The target is an AMP-binding enzyme family protein from Actinomycetes, possibly just one domain of it. The site is a largely hydrophobic surface formed by helices, strands and their connecting loops, and the binder is a 63-residue minibinder.

Target sequence: MSFKSPYPDVEIPNLSVYDFLFGQVSDADLDRPALIDGGSGAETTYRALIGQVDAVAGALAARGLAVGDVAALHSPNVPAFASVLHGILRAGGTATTINALYNAEDIAKQLTDSKATFLFTVSPLLPQARAAAEQVGIPADRVIVLDGAEGHPSLRDLLTQGAPAPRSASTRPPTSRCCRTRRAPPAAPRV

Starting binder: MARVDIELGDSRMIFFASDEIAEALARTYAHFFRARVIVSSRGRKLEYRYDEEERGVYPRKIS

All structures here are computed, and each verdict on binding is a prediction from a modeled interface rather than a measurement. Edits always refer to the binder, and each candidate is compared with the working design, the best so far.

## Candidate 1

What do p.Met13Val, p.Phe15Leu and p.Glu23Gln do to the starting binder?

Result: The candidate scores below it and cannot be placed reliably. In the binder's second strand, Met13 originally rests on target Leu35, and Phe15 on target Ala34, Leu35 and Leu49. Smaller side chains may underfill this greasy patch. Binder Glu23 has no lasting contact to lose.

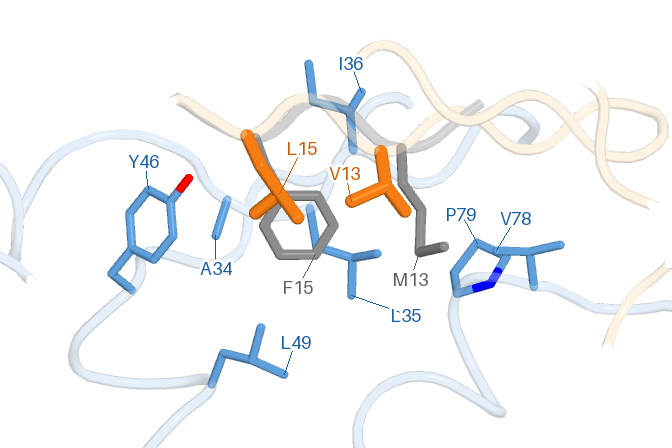
Binder edits p.Phe15Leu and p.Met13Val near target Ala34, Leu35 and Leu49, with old side chains gray, new ones orange and target residues blue. The close-ups each come from a single predicted structure, whose polar contacts are dashed; the text goes by what most predictions agree on, which may be fewer bonds.

## Candidate 2

How do p.Arg44Ser and p.Tyr48Phe, in the fourth strand, fare?

Result: They are predicted to be harmless but bring no gain. Neither position engages the target steadily, before or after. The binder shifts, and its Phe32 loses a backbone hydrogen bond to target Thr97 without evident cost.

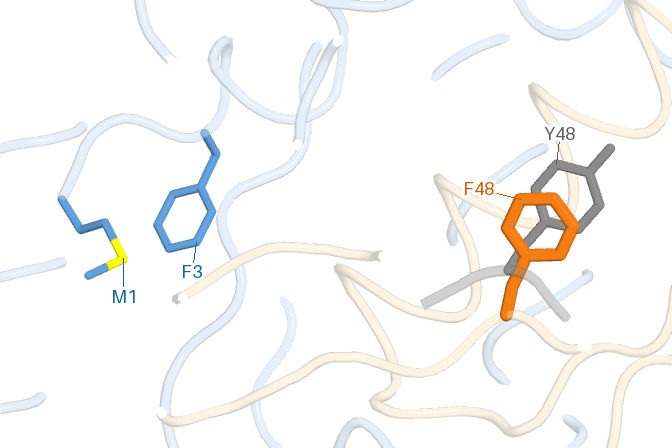
Binder edit p.Tyr48Phe, with target Met1 and Phe3.

## Candidate 3

What follows from p.Phe16Tyr, p.His31Tyr and p.Tyr50Lys?

Result: This set is predicted to be harmful, leaving the binder's placement uncertain. All three original residues touch the target: Phe16 has a backbone hydrogen bond with Tyr46, His31 leans on Val10, and Tyr50 hydrogen-bonds to Asp9. Any of the edits could be responsible.

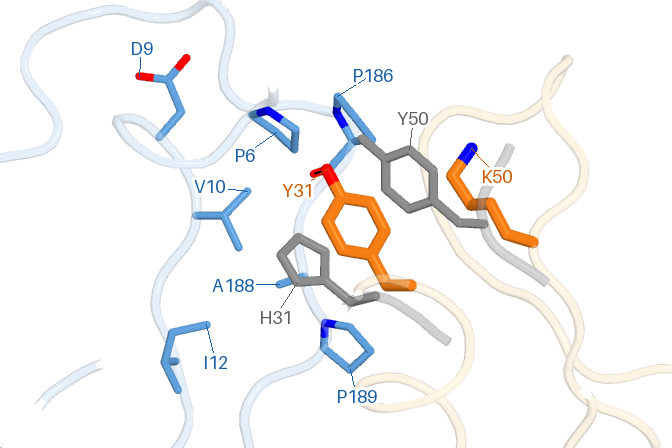
Binder edits p.His31Tyr and p.Tyr50Lys near target Asp9 and Val10.

## Candidate 4

Where do p.Met1Asn and p.Ile21Val leave the design?

Result: The candidate scores level with the working design. Binder position 1 stays unengaged. In the binder's helix, the shorter Val21 gives up target Gln24 but keeps target Phe20 and Leu21, suggesting that the hydrophobic contacts matter more.

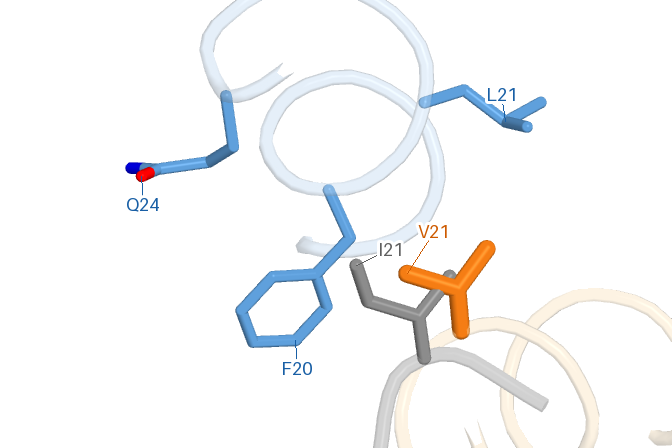
Binder edit p.Ile21Val beside target Phe20, Leu21 and Gln24.

## Candidate 5

What is the effect of p.Ser11Ile with p.Phe15Gly?

Result: The pair scores below the working design, with no dependable bound arrangement. Binder Ser11 only grazes target Pro79, whereas Phe15 covers a hydrophobic patch. Glycine removes that cover and tends to destabilize strands, a plausible cause, although the isoleucine may contribute.

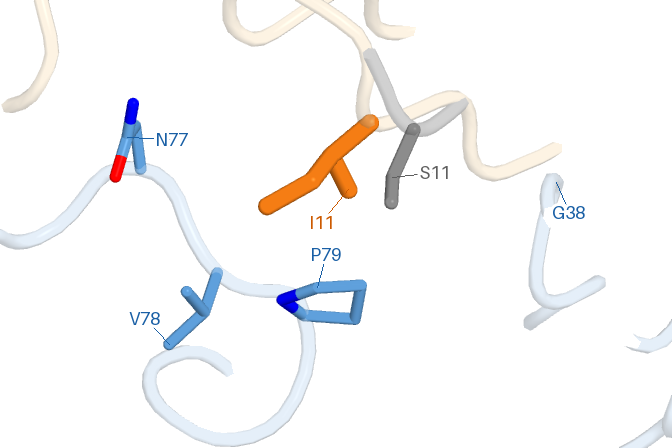
Binder edit p.Ser11Ile, overlaid on the earlier pose near target Asn77, Val78 and Pro79.

## Candidate 6

What happens when p.Phe15Val joins p.Arg44Ser and p.Tyr48Phe?

Result: The combination is predicted to be harmful, and no convincing complex emerges. The latter two edits were neutral in candidate 2, which points to p.Phe15Val. Valine suits strands but is probably too small to span target Ala34, Leu35 and Leu49.

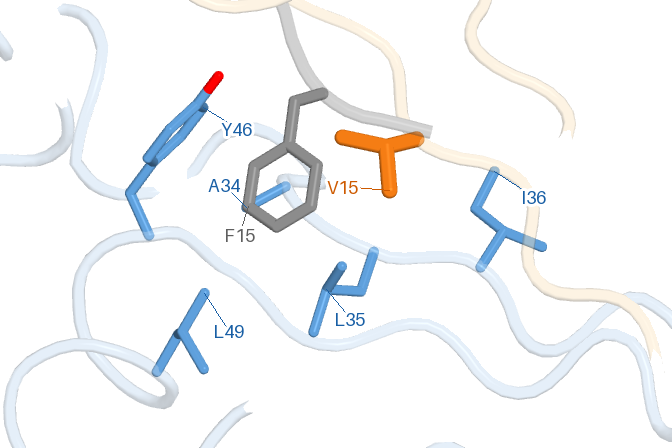
Binder edit p.Phe15Val near target Ala34, Leu35 and Leu49.

## Candidate 7

How does the second strand respond to p.Arg12Ser and p.Phe16Trp?

Result: The candidate scores about even with the working design. Binder Ser12 makes a backbone hydrogen bond with target Ile36, which Arg12 only brushed. However, binder Ile14 stops resting on that residue, and Trp16 trades the hydrogen bond with target Tyr46 for a faint touch. These changes may cancel.

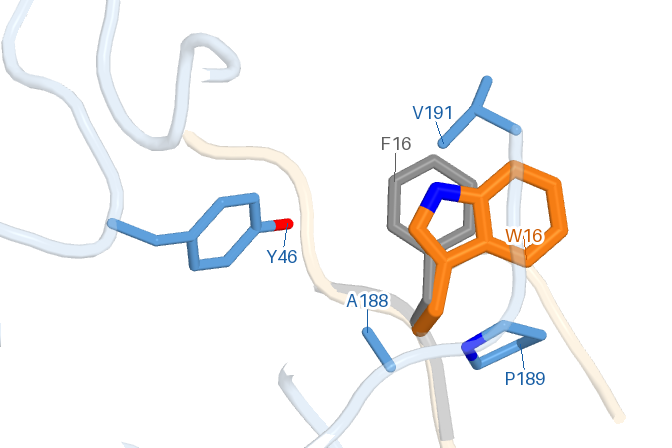
Binder edit p.Phe16Trp near target Tyr46, with the old binder overlaid on the new pose.

## Candidate 8

What do p.Phe16Leu, p.Glu20His and p.Pro59Ser do together?

Result: The candidate scores far above the working design and replaces it. Binder Leu16 keeps the bond to target Tyr46, lies against target Ile36 and pairs its backbone with target Ala34, as neighboring strands do in a sheet. Binder His20 meets target Phe20 as glutamate did, and position 59 remains unengaged. The pose moves, bringing binder Phe32 onto target Leu89. Better strand pairing may explain the gain, but no edit can be credited alone.

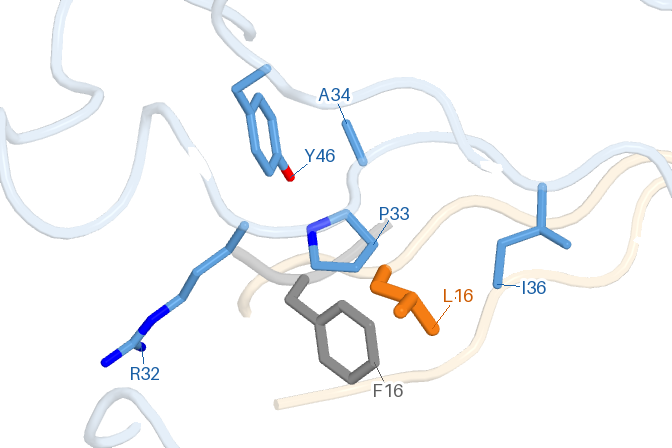
Binder edit p.Phe16Leu beside target Ala34, Ile36 and Tyr46.

## Candidate 9

What comes of adding p.Ile14Met and p.Ala17Met?

Result: They are predicted to be very harmful, and the binder finds no reliable position. Its Ile14 had both side-chain contact and backbone pairing with target Ile36, while its Ala17 skimmed target Tyr46. Long, flexible methionines might loosen the pairing or crowd the strand's end.

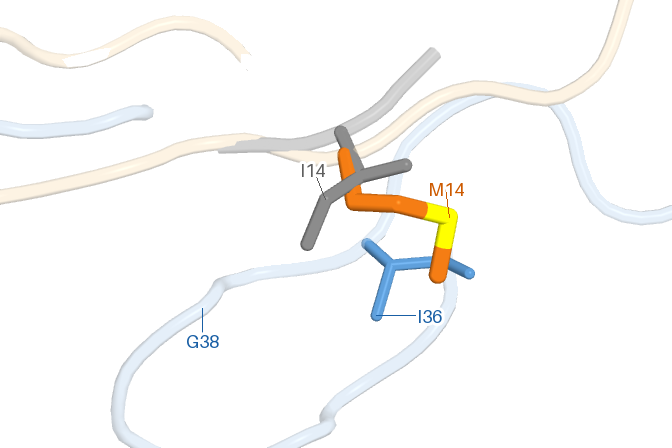
Binder edit p.Ile14Met, overlaid on the earlier pose near target Ile36 and Gly38.

## Candidate 10

How does p.Leu25Phe, in the helix, fare alone?

Result: It is predicted to be helpful and enters the working design. Binder Phe25 keeps target Leu21 and also reaches target Phe22, so the larger ring probably fills this hydrophobic space better. As the pose adjusts, binder Leu8 picks up target Val78 and Pro79, and binder Phe15 meets target Leu49.

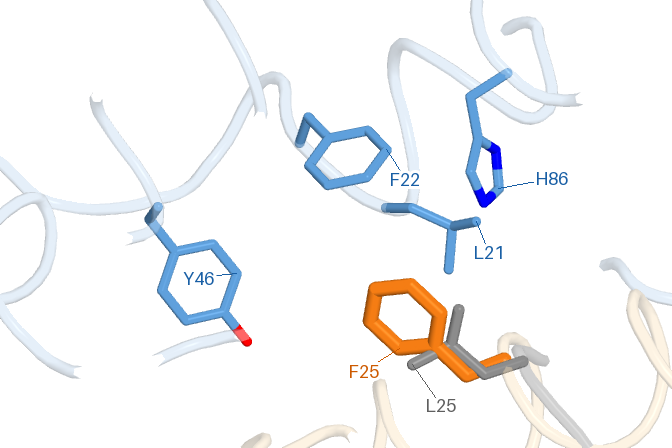
Binder edit p.Leu25Phe among target Leu21, Phe22 and His86.

## Candidate 11

What is the outcome of p.Ile14Leu with p.His20Leu?

Result: The pair scores far below the working design. Binder Leu14 retains both interactions with target Ile36, and Leu20 sits against target Phe20, which histidine by now only grazed. The preceding candidate's gains at binder Leu8 and Phe15 vanish, while Phe15 and Phe25 find other partners. These exchanges do not explain so large a drop.

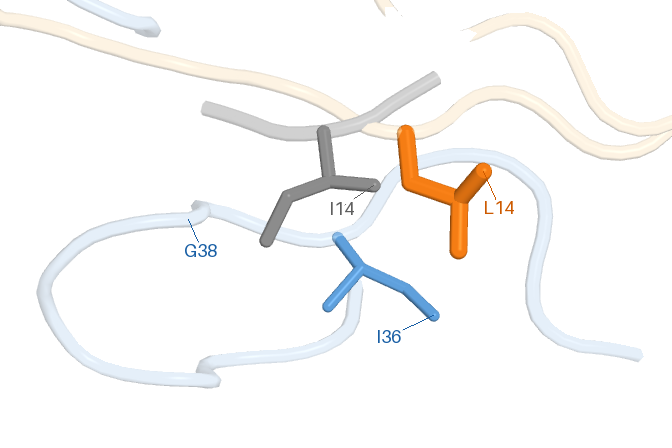
Binder edit p.Ile14Leu beside target Ile36 and Gly38.

## Candidate 12

What do p.Leu16Phe, p.Phe25Leu and p.Tyr48Phe produce?

Result: The prediction is that they are strongly harmful. Binder Leu25 loses target Phe22, binder Leu8 leaves target Pro79, and binder Tyr29 leaves target Leu85. Undoing the helpful edit at 25 probably accounts for some of the fall. Binder position 48 remains unengaged, and Phe16 keeps all of leucine's contacts, so the backbone pairing does not require leucine.

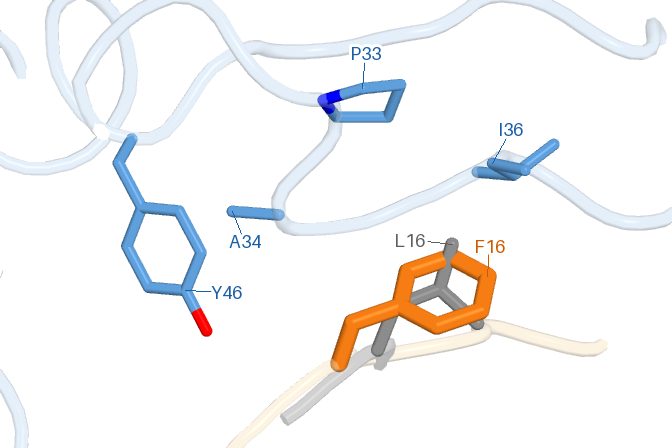
Binder edit p.Leu16Phe beside target Ala34, Ile36 and Tyr46.

## Candidate 13

How do p.Leu8Gln, in the first strand, and p.Tyr29His, in the helix, compare?

Result: The candidate scores above the working design, and both edits are kept. Binder Gln8 retains only target Asn77, a suitably polar neighbor. Binder His29 releases target Leu85 but still touches Ala82 and hydrogen-bonds to His86. Binder Phe25 moves from target Phe22 to His86, and binder Phe15 from target Leu49 to Ala34 and Tyr46. Similar shifts accompanied candidate 11, so they alone cannot explain the gain.

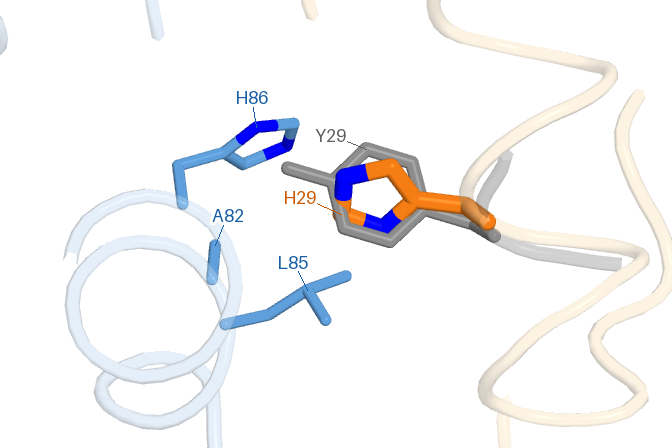
Binder edit p.Tyr29His beside target Ala82, Leu85 and His86.

## Candidate 14

What happens with p.Phe15Asp and p.Phe33Ile?

Result: The candidate scores far below the working design and lacks a trustworthy pose. Aspartate brings charge to the nonpolar patch around target Leu35. Isoleucine replaces a ring nestled among target Leu73, Pro76, Phe81, Leu85 and Thr97. Either change could disrupt hydrophobic packing.

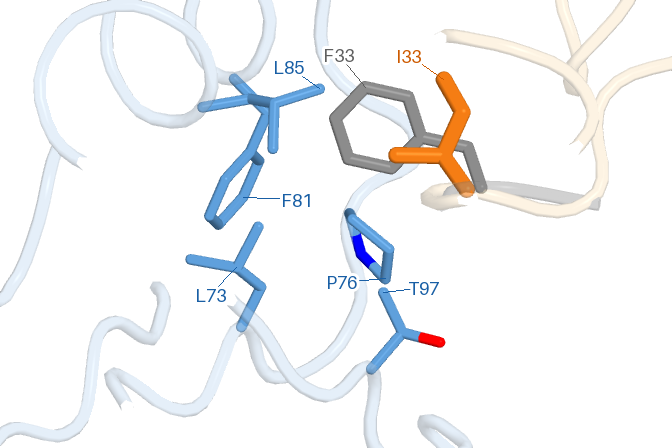
Binder edit p.Phe33Ile, overlaid on the earlier pose among target Leu73, Pro76, Phe81, Leu85 and Thr97.

## Candidate 15

What does p.Phe32Lys do by itself?

Result: This helix edit is predicted to be very harmful. Binder Phe32 lay against target Leu85, Leu89 and Ala95. Lysine keeps Leu85 and the backbone hydrogen bond to target Thr97, and adds a hydrogen bond to the backbone of target Ala95. That apparently cannot repay losing the ring and placing a charge among hydrophobic residues.

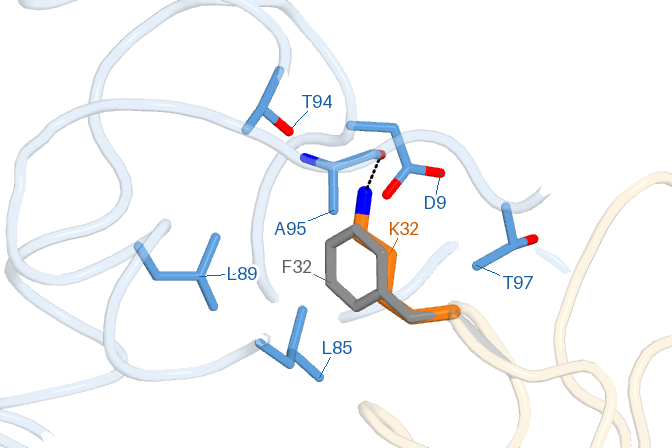
Binder edit p.Phe32Lys among target Leu85, Leu89, Ala95 and Thr97.

## What the predictions favor

The best design is candidate 13, which scores far above the start and has a confidently predicted interface. It carries p.Leu8Gln, p.Phe16Leu, p.Glu20His, p.Leu25Phe, p.Tyr29His and p.Pro59Ser.

Final binder: MARVDIEQGDSRMIFLASDHIAEAFARTHAHFFRARVIVSSRGRKLEYRYDEEERGVYSRKIS

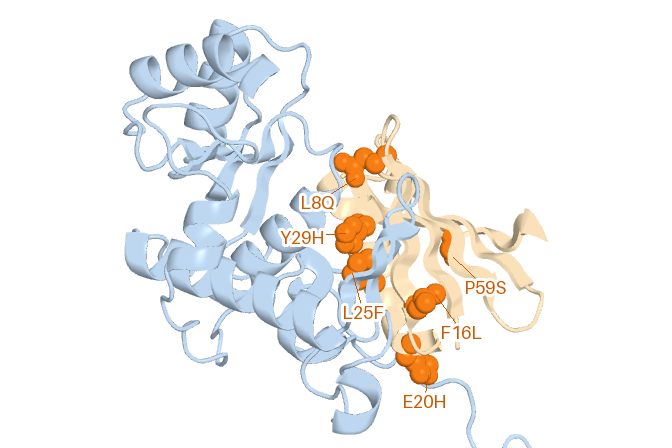
The final complex, with the target pale blue, the binder pale orange and side chains that differ from the start as orange spheres.

The predictions favor a binder strand whose positions 12, 14 and 16 pair through the backbone with target Gly38, Ile36 and Ala34. Phe15 supplies a ring over target Leu35, and every candidate replacing it scores lower. Ile14 and Leu16 are also worth keeping, though neither position was edited alone.

In the binder's helix, they favor an aliphatic residue at 21 against target Phe20 and Leu21, with phenylalanines at 25, 32 and 33. The evidence is clearest for 25 and 32, which were edited singly. Polar side chains fit at binder 8, beside target Asn77, and at binder 29, hydrogen-bonding to target His86.

Avoid shrinking or charging the aromatic anchors, even for an extra hydrogen bond. Edits at unengaged binder positions such as 1, 44 and 48 show no predicted benefit.